Side-chain changes in a nanobody against a putative Se/S carrier protein

The target is a putative Se/S carrier protein-like domain-containing protein from the Terrabacteria group.

Target sequence: MREKTLQCILSFHNTVDALQMEKLGKEKDLSGRLIPLPSVISAGCGLAWSTALENKESTLAACKEAGLEPSAVHEILF

Starting nanobody, numbered sequentially along the chain: QVQLQESGGGLVQPGGSLRLSCAASGFSLRDNDMSWVRQAPGEGREWVSTIKWDGGDTYYADSVEGRFTIARDNVKNTLYLLMDSLKSDDTAVYYCARVHGPDGIYLVLYWGQGTQVTVSS

Predicted starting complex, target first:
Amino acid sequence: MREKTLQCILSFHNTVDALQMEKLGKEKDLSGRLIPLPSVISAGCGLAWSTALENKESTLAACKEAGLEPSAVHEILF
Amino acid sequence: QVQLQESGGGLVQPGGSLRLSCAASGFSLRDNDMSWVRQAPGEGREWVSTIKWDGGDTYYADSVEGRFTIARDNVKNTLYLLMDSLKSDDTAVYYCARVHGPDGIYLVLYWGQGTQVTVSS
Repeated sequence: MREKTLQCILSFHNTVDALQMEKLGKEKDLSGRLIPLPSVISAGCGLAWSTALENKESTLAACKEAGLEPSAVHEILF
Repeated sequence: QVQLQESGGGLVQPGGSLRLSCAASGFSLRDNDMSWVRQAPGEGREWVSTIKWDGGDTYYADSVEGRFTIARDNVKNTLYLLMDSLKSDDTAVYYCARVHGPDGIYLVLYWGQGTQVTVSS
């Protein structure tokens, strides 16, 4: 496929945090979903949160309010 | 320190041509994959084209293939996008980007500042 859009990908230190992100997404009705960690990201657990780039700031704000700290924030074309 | 500086944008009529440039500093284009990405008003960022560092293979989004050409000058450390047969749908801010990605999934490592291209009658 030769169409790609930019996504915001949050990686996590461990699987517990990634599952906490999914729970937070449901509780706050956040746009996004849990995905397998893209192979281009070398560190983190095997799960990541994917959302559209325009949702980056609101997603990170929700994480901060809930005390959930992603290991890193990435921008990926896929 | 990494820097990407785009230039060459402007106003052009449909069917016209432009050449965008992206001057890179703080890293070498010969060792890095590079992409062009564009953003139309009110839209997300859309991939346009990638040139791979090894062998110089080029890839294009379906919407631009046949009209746009990505190229690089490793001596000047400058990336280019040659745009022909421009259409109003090509109106966007164009960003160059340093990327990494085997298998066509590109992690963006660094964004340029963008240059505006407007295609209007």

All structures and binding effects described here come from computational prediction, not from laboratory measurement.

If the binder undergoes P102→S/I105→H/Y106→H, all in CDR3, its complex is predicted to form far less readily. In the starting design, I105 rests against target F78, while Y106 lies against target K4 and L77 and pairs its backbone with the latter. P102 only grazes target V40. The candidate has no reliable pose, so poorer packing by the polar histidines is only an inference. The start remains the parent, the best design so far, on which further changes are made.

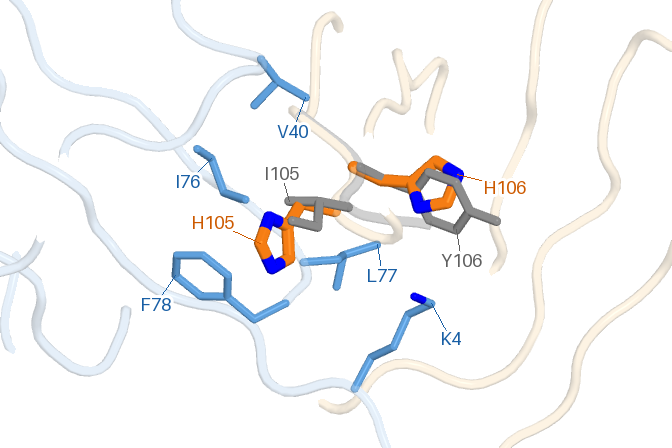
Y106→H/I105→H near target K4, L77 and F78, with old side chains gray, new ones orange and target residues blue. Throughout, dashed lines are the polar contacts of just the one model drawn; the text follows the consensus of the predictions, so the two can differ.

The CDR3 changes G104→D/I105→M are predicted to outperform the parent. Where isoleucine met target F78 alone, methionine also reaches target P38, V40 and I76, suggesting that a long, flexible side chain suits this nonpolar patch. D104 makes only light contact, and the backbone hydrogen bond to target K4 passes from binder position 104 to D103. Neither change is tested alone, and both are carried forward.

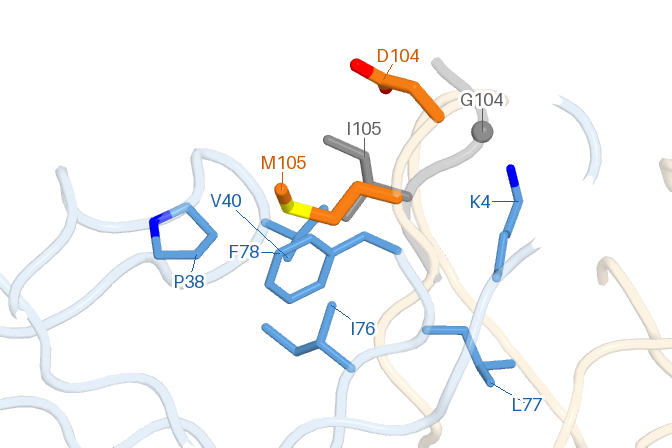
I105→M/G104→D with target K4, P38, V40, I76 and F78.

The binder bearing H100→V/D103→I/L107→F in CDR3 is expected to engage the target far less tightly than the parent. Beforehand, H100 brushes target V40, D103 bonds through its backbone to target K4, and L107 sits against target V40 and I76. A rigid phenyl ring may fit poorly in leucine's place, but the candidate cannot be placed with enough certainty to tell.

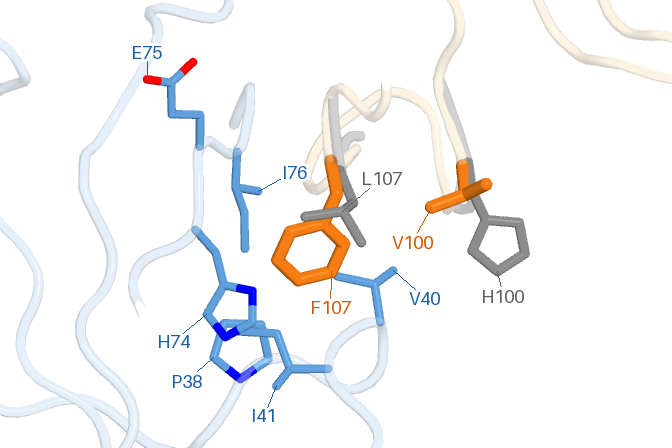
L107→F/H100→V laid onto the parent's pose, beside target V40, H74 and I76.

For P102→V/V108→Y, the prediction flags a large loss of affinity. P102 is peripheral, but V108, further along CDR3, pairs its backbone with target E75 and leans on target L77. Valine favors the extended shape that strand pairing needs, and tyrosine may be too bulky here, although no dependable pose supports that reading.

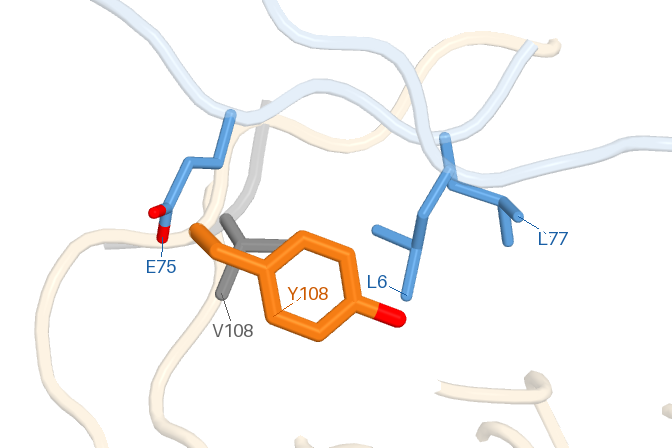
V108→Y with target L6, E75 and L77.

Applied to the parent, H100→R/G101→A is predicted to benefit binding. Both old residues merely skim target V40. R100 now packs against it, as does binder P102, while A101 has no lasting contact. D103 gains a hydrogen bond to target S39, and D104 takes over its backbone bond to target K4, though M105 loses target V40 and I76. The loop appears to settle differently as a whole. This candidate becomes the parent.

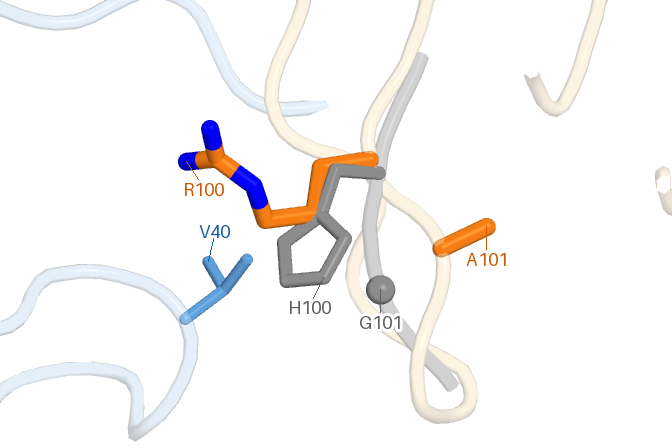
H100→R/G101→A beside target V40.

For D104→G/M105→I, the computed verdict is strongly unfavorable. Restoring these starting residues replaces an aspartate whose backbone bonds to target K4 and a methionine that covers target P38 and F78. The new contacts are uncertain, but the result agrees with the earlier gain from the opposite changes.

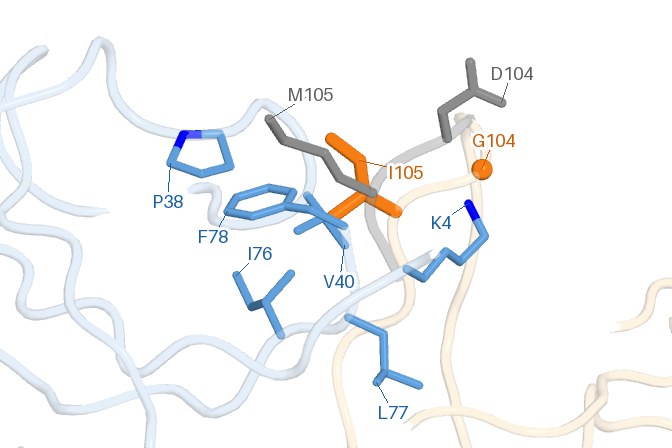
M105→I/D104→G with target K4, P38 and F78.

With P102→L/Y106→W, the complex is expected to form much less readily. In the parent, P102 lies against target V40 and Y106 against target K4 and L77. Both replacements are hydrophobic and larger, yet no convincing pose emerges, which hints that shape matters more here than added nonpolar surface.

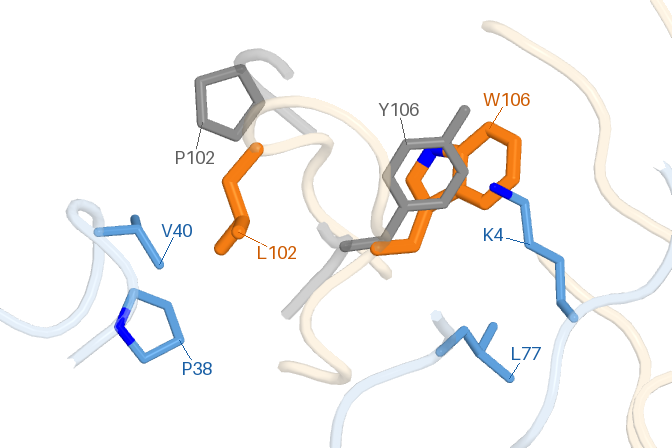
Y106→W/P102→L with target K4, V40 and L77.

The set K52→E/D104→G falls far below the parent in the predictions. K52, in CDR2, has no stable contact with the target, whereas the D104 backbone bonds to target K4. That makes position 104 the likelier cause, but the candidate's placement is unresolved, and reversing the charge at 52 could act indirectly.

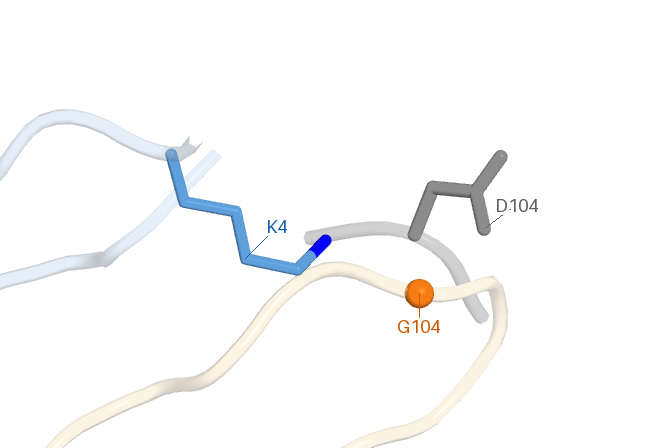
D104→G beside target K4.

A binder carrying P102→G/D104→G/M105→G is modelled as holding the target far less tightly. Packing on target V40 by P102, the bond to target K4 from D104, and packing on target P38 and F78 by M105 all give way to glancing contacts. Glycine has no side chain to bury, and several close together probably make the loop more costly to order.

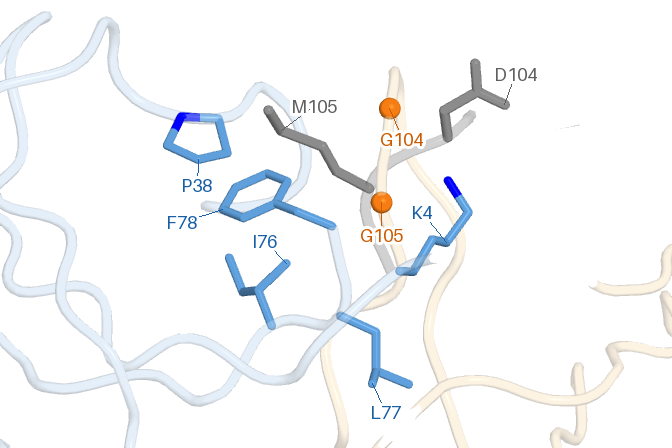
M105→G/D104→G with target K4, P38, I76 and F78.

A large predicted drop in affinity accompanies D103→R/Y106→W. D103 hydrogen-bonds to target S39 in the parent, and arginine brings a longer side chain of opposite charge. Tryptophan again replaces the tyrosine lying on target K4 and L77. With no trustworthy pose, either change could be responsible.

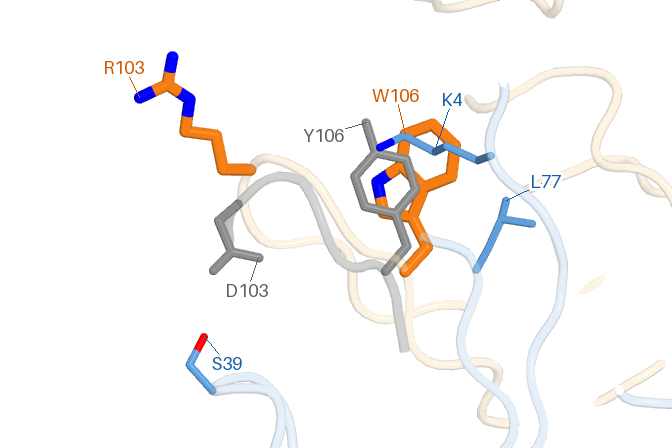
Y106→W/D103→R with target K4, S39 and L77.

Together, L29→V/D54→G/P102→G are predicted to help binding. Positions 29 in CDR1 and 54 in CDR2 make no consistent target contact before or after, and G102 touches target V40 less than proline did. Elsewhere, binder W47 and Y59 gain packing on target M1, while W47 and D62 give up contacts with target R2, including a salt bridge from D62. These shifts do not clearly explain the gain. All three changes pass into the new parent.

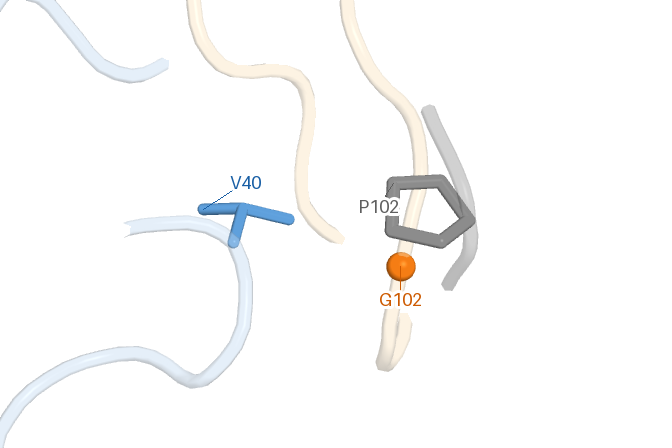
P102→G beside target V40.

On G102→R/L107→I, the predicted verdict is unfavorable. Arginine restores packing on target V40, and isoleucine keeps leucine's contacts with target V40 and I76 but loses target H74. Binder W47 also shifts from target M1 back to target R2. Branching nearer the backbone may shorten the reach of residue 107, though its effect is not isolated.

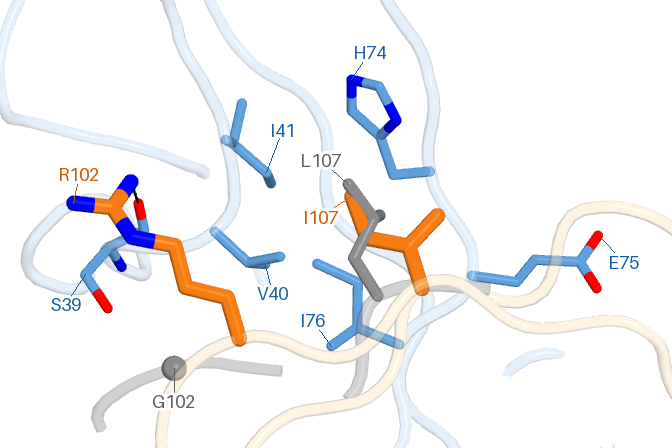
L107→I/G102→R with target V40, H74 and I76.

If the parent takes on R100→F/G102→Y/V108→N, the modelled complex forms far less readily. R100 now hydrogen-bonds to the backbone of target V40, which a phenylalanine side chain cannot do. Asparagine would put a polar amide where valine meets target L77, and tyrosine adds bulk where glycine just brushes target V40. These are plausible costs, but the new pose is too uncertain to confirm them.

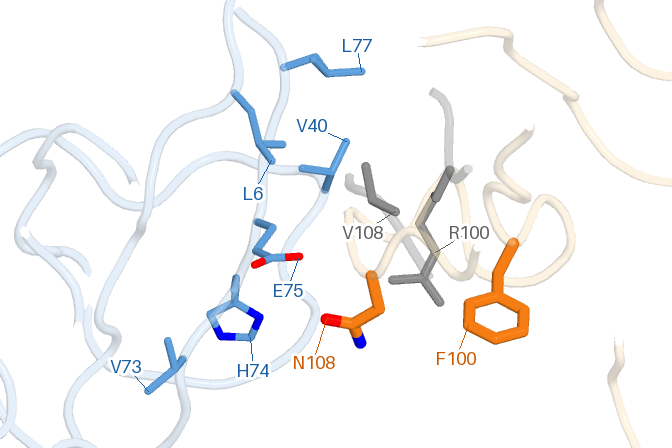
V108→N/R100→F laid onto the parent's pose, beside target V40, E75 and L77.

The combination D104→E/Y106→R/V108→L is computed to underperform the parent by a wide margin. In this parent, D104 forms salt bridges with target R2 and K4. Glutamate keeps the charge but moves it outward, arginine at 106 would put positive charge beside target K4, and leucine reshapes the side chain facing target L77. No reliable structure separates these possibilities.

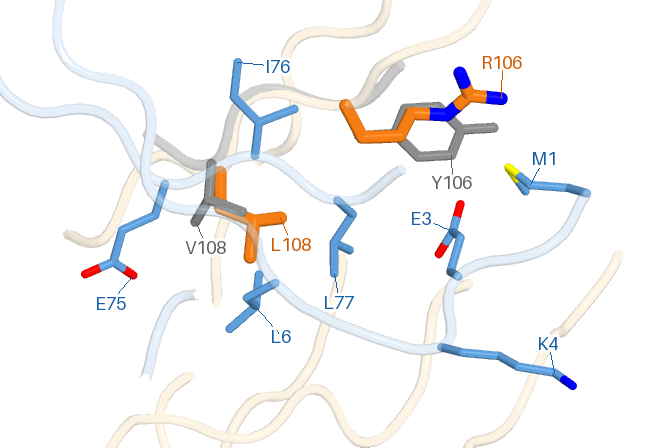
Y106→R/V108→L with target K4, L6, E75 and L77.

Bearing R100→L/A101→S/D104→G, the binder is predicted to grip the target much less tightly. L100 loses arginine's bond to target V40 and only grazes that residue, as position 101 does before and after. G104 keeps the backbone bond to target K4 but cannot form the salt bridges. Binder W47, Y59 and D62 also lose target M1. The missing charged side chains are a likely cause.

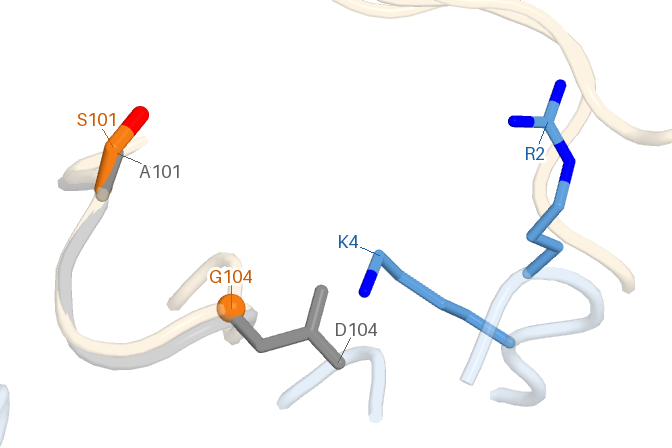
D104→G/A101→S with target R2 and K4.

For G102→D/Y106→L, the prediction signals a steep fall in affinity. D102 gains a hydrogen bond to target S39 and packs against target V40. L106 retains its backbone pairing and packing with target L77 but no longer reaches target K4. Framework residues R45 and W47 lose their backbone bonds to target L6 and K4, respectively. The tyrosine ring may help hold that target segment against the framework.

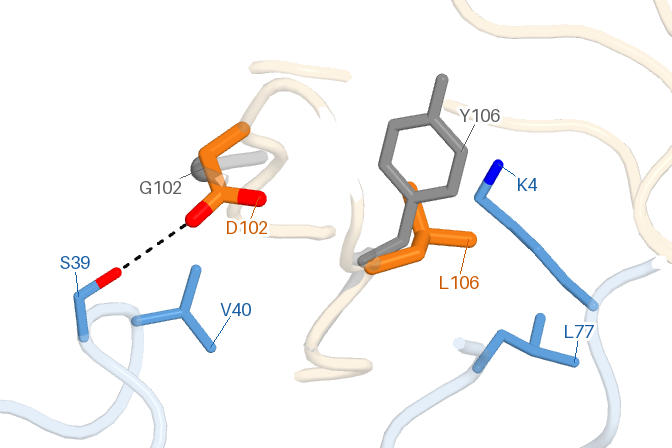
Y106→L/G102→D with target K4, S39, V40 and L77.

Introducing R100→L/D104→G is expected to be highly detrimental to binding. Leucine packs on target V40 and glycine retains the backbone bond to target K4, but arginine's hydrogen bond, aspartate's salt bridges and packing on target M1 are gone. Since A101 is unchanged, this pair suffices for a large predicted loss without A101→S.

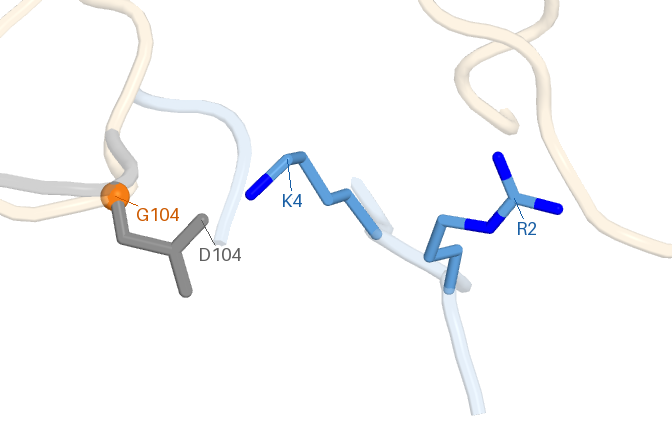
D104→G with target R2 and K4.

With A101→Y/D104→Y, the modelled verdict is strongly unfavorable. Y101 touches target V40 only lightly, as alanine did. Y104 preserves the backbone bond to target K4 but loses the salt bridges, and binder S63 loses its backbone bond to target E3. An aromatic ring seems no substitute for negative charge beside target R2 and K4.

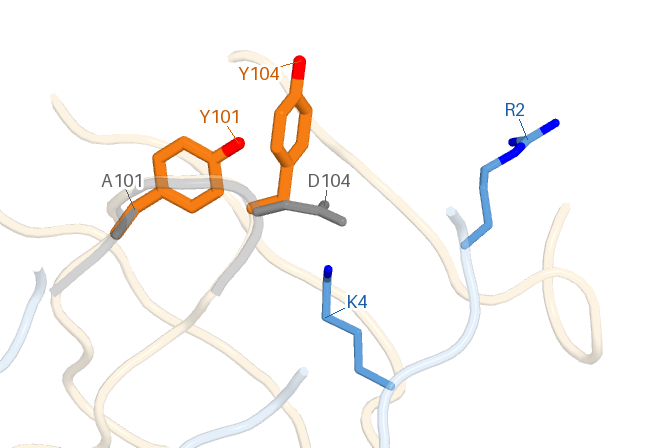
D104→Y/A101→Y with target R2 and K4.

The best design overall is the parent carrying L29→V/D54→G/H100→R/G101→A/P102→G/G104→D/I105→M, which is predicted to bind far better than the start and has a confidently modelled interface.

Final sequence: QVQLQESGGGLVQPGGSLRLSCAASGFSVRDNDMSWVRQAPGEGREWVSTIKWGGGDTYYADSVEGRFTIARDNVKNTLYLLMDSLKSDDTAVYYCARVRAGDDMYLVLYWGQGTQVTVSS

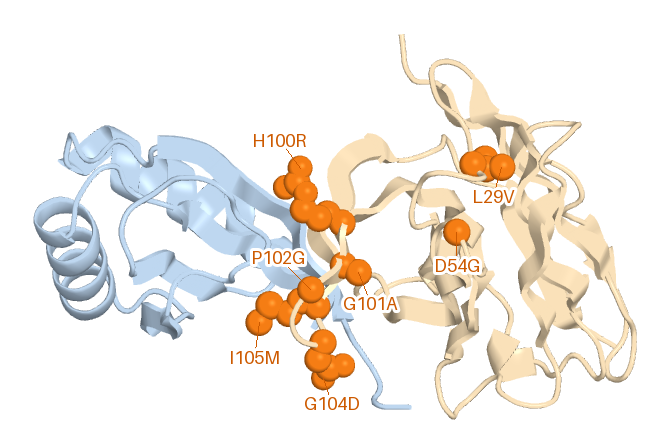
The whole final complex, with the target pale blue, the binder pale orange and side chains that differ from the start as orange spheres.

The predictions favor a binder whose CDR3 pairs with the target's terminal strand, with the backbones of Y106 and V108 bonded to target L77 and E75. Tyrosine at 106 also covers target K4, compact valine at 108 meets target L77, and leucine at 107 spans target V40, H74 and I76. Flexible methionine at 105 suits target P38, I76 and F78. The framework, never varied here, supports this core: V37 and W47 contact target L77, R45 and W111 contact target L6, and W47 pairs its backbone with target K4.

Around the core, the predictions favor aspartate at 104 for target R2 and K4, aspartate at 103 for target S39, and arginine at 100 for the backbone of target V40. Glycine is acceptable at 102, where extra contact does not ensure a better design. They disfavor candidates that remove the charge at 104, put a nonpolar residue at 100, strip several CDR3 side chains at once, or reshape positions 106 to 108. Because every candidate combines changes, these preferences for individual positions remain inferences.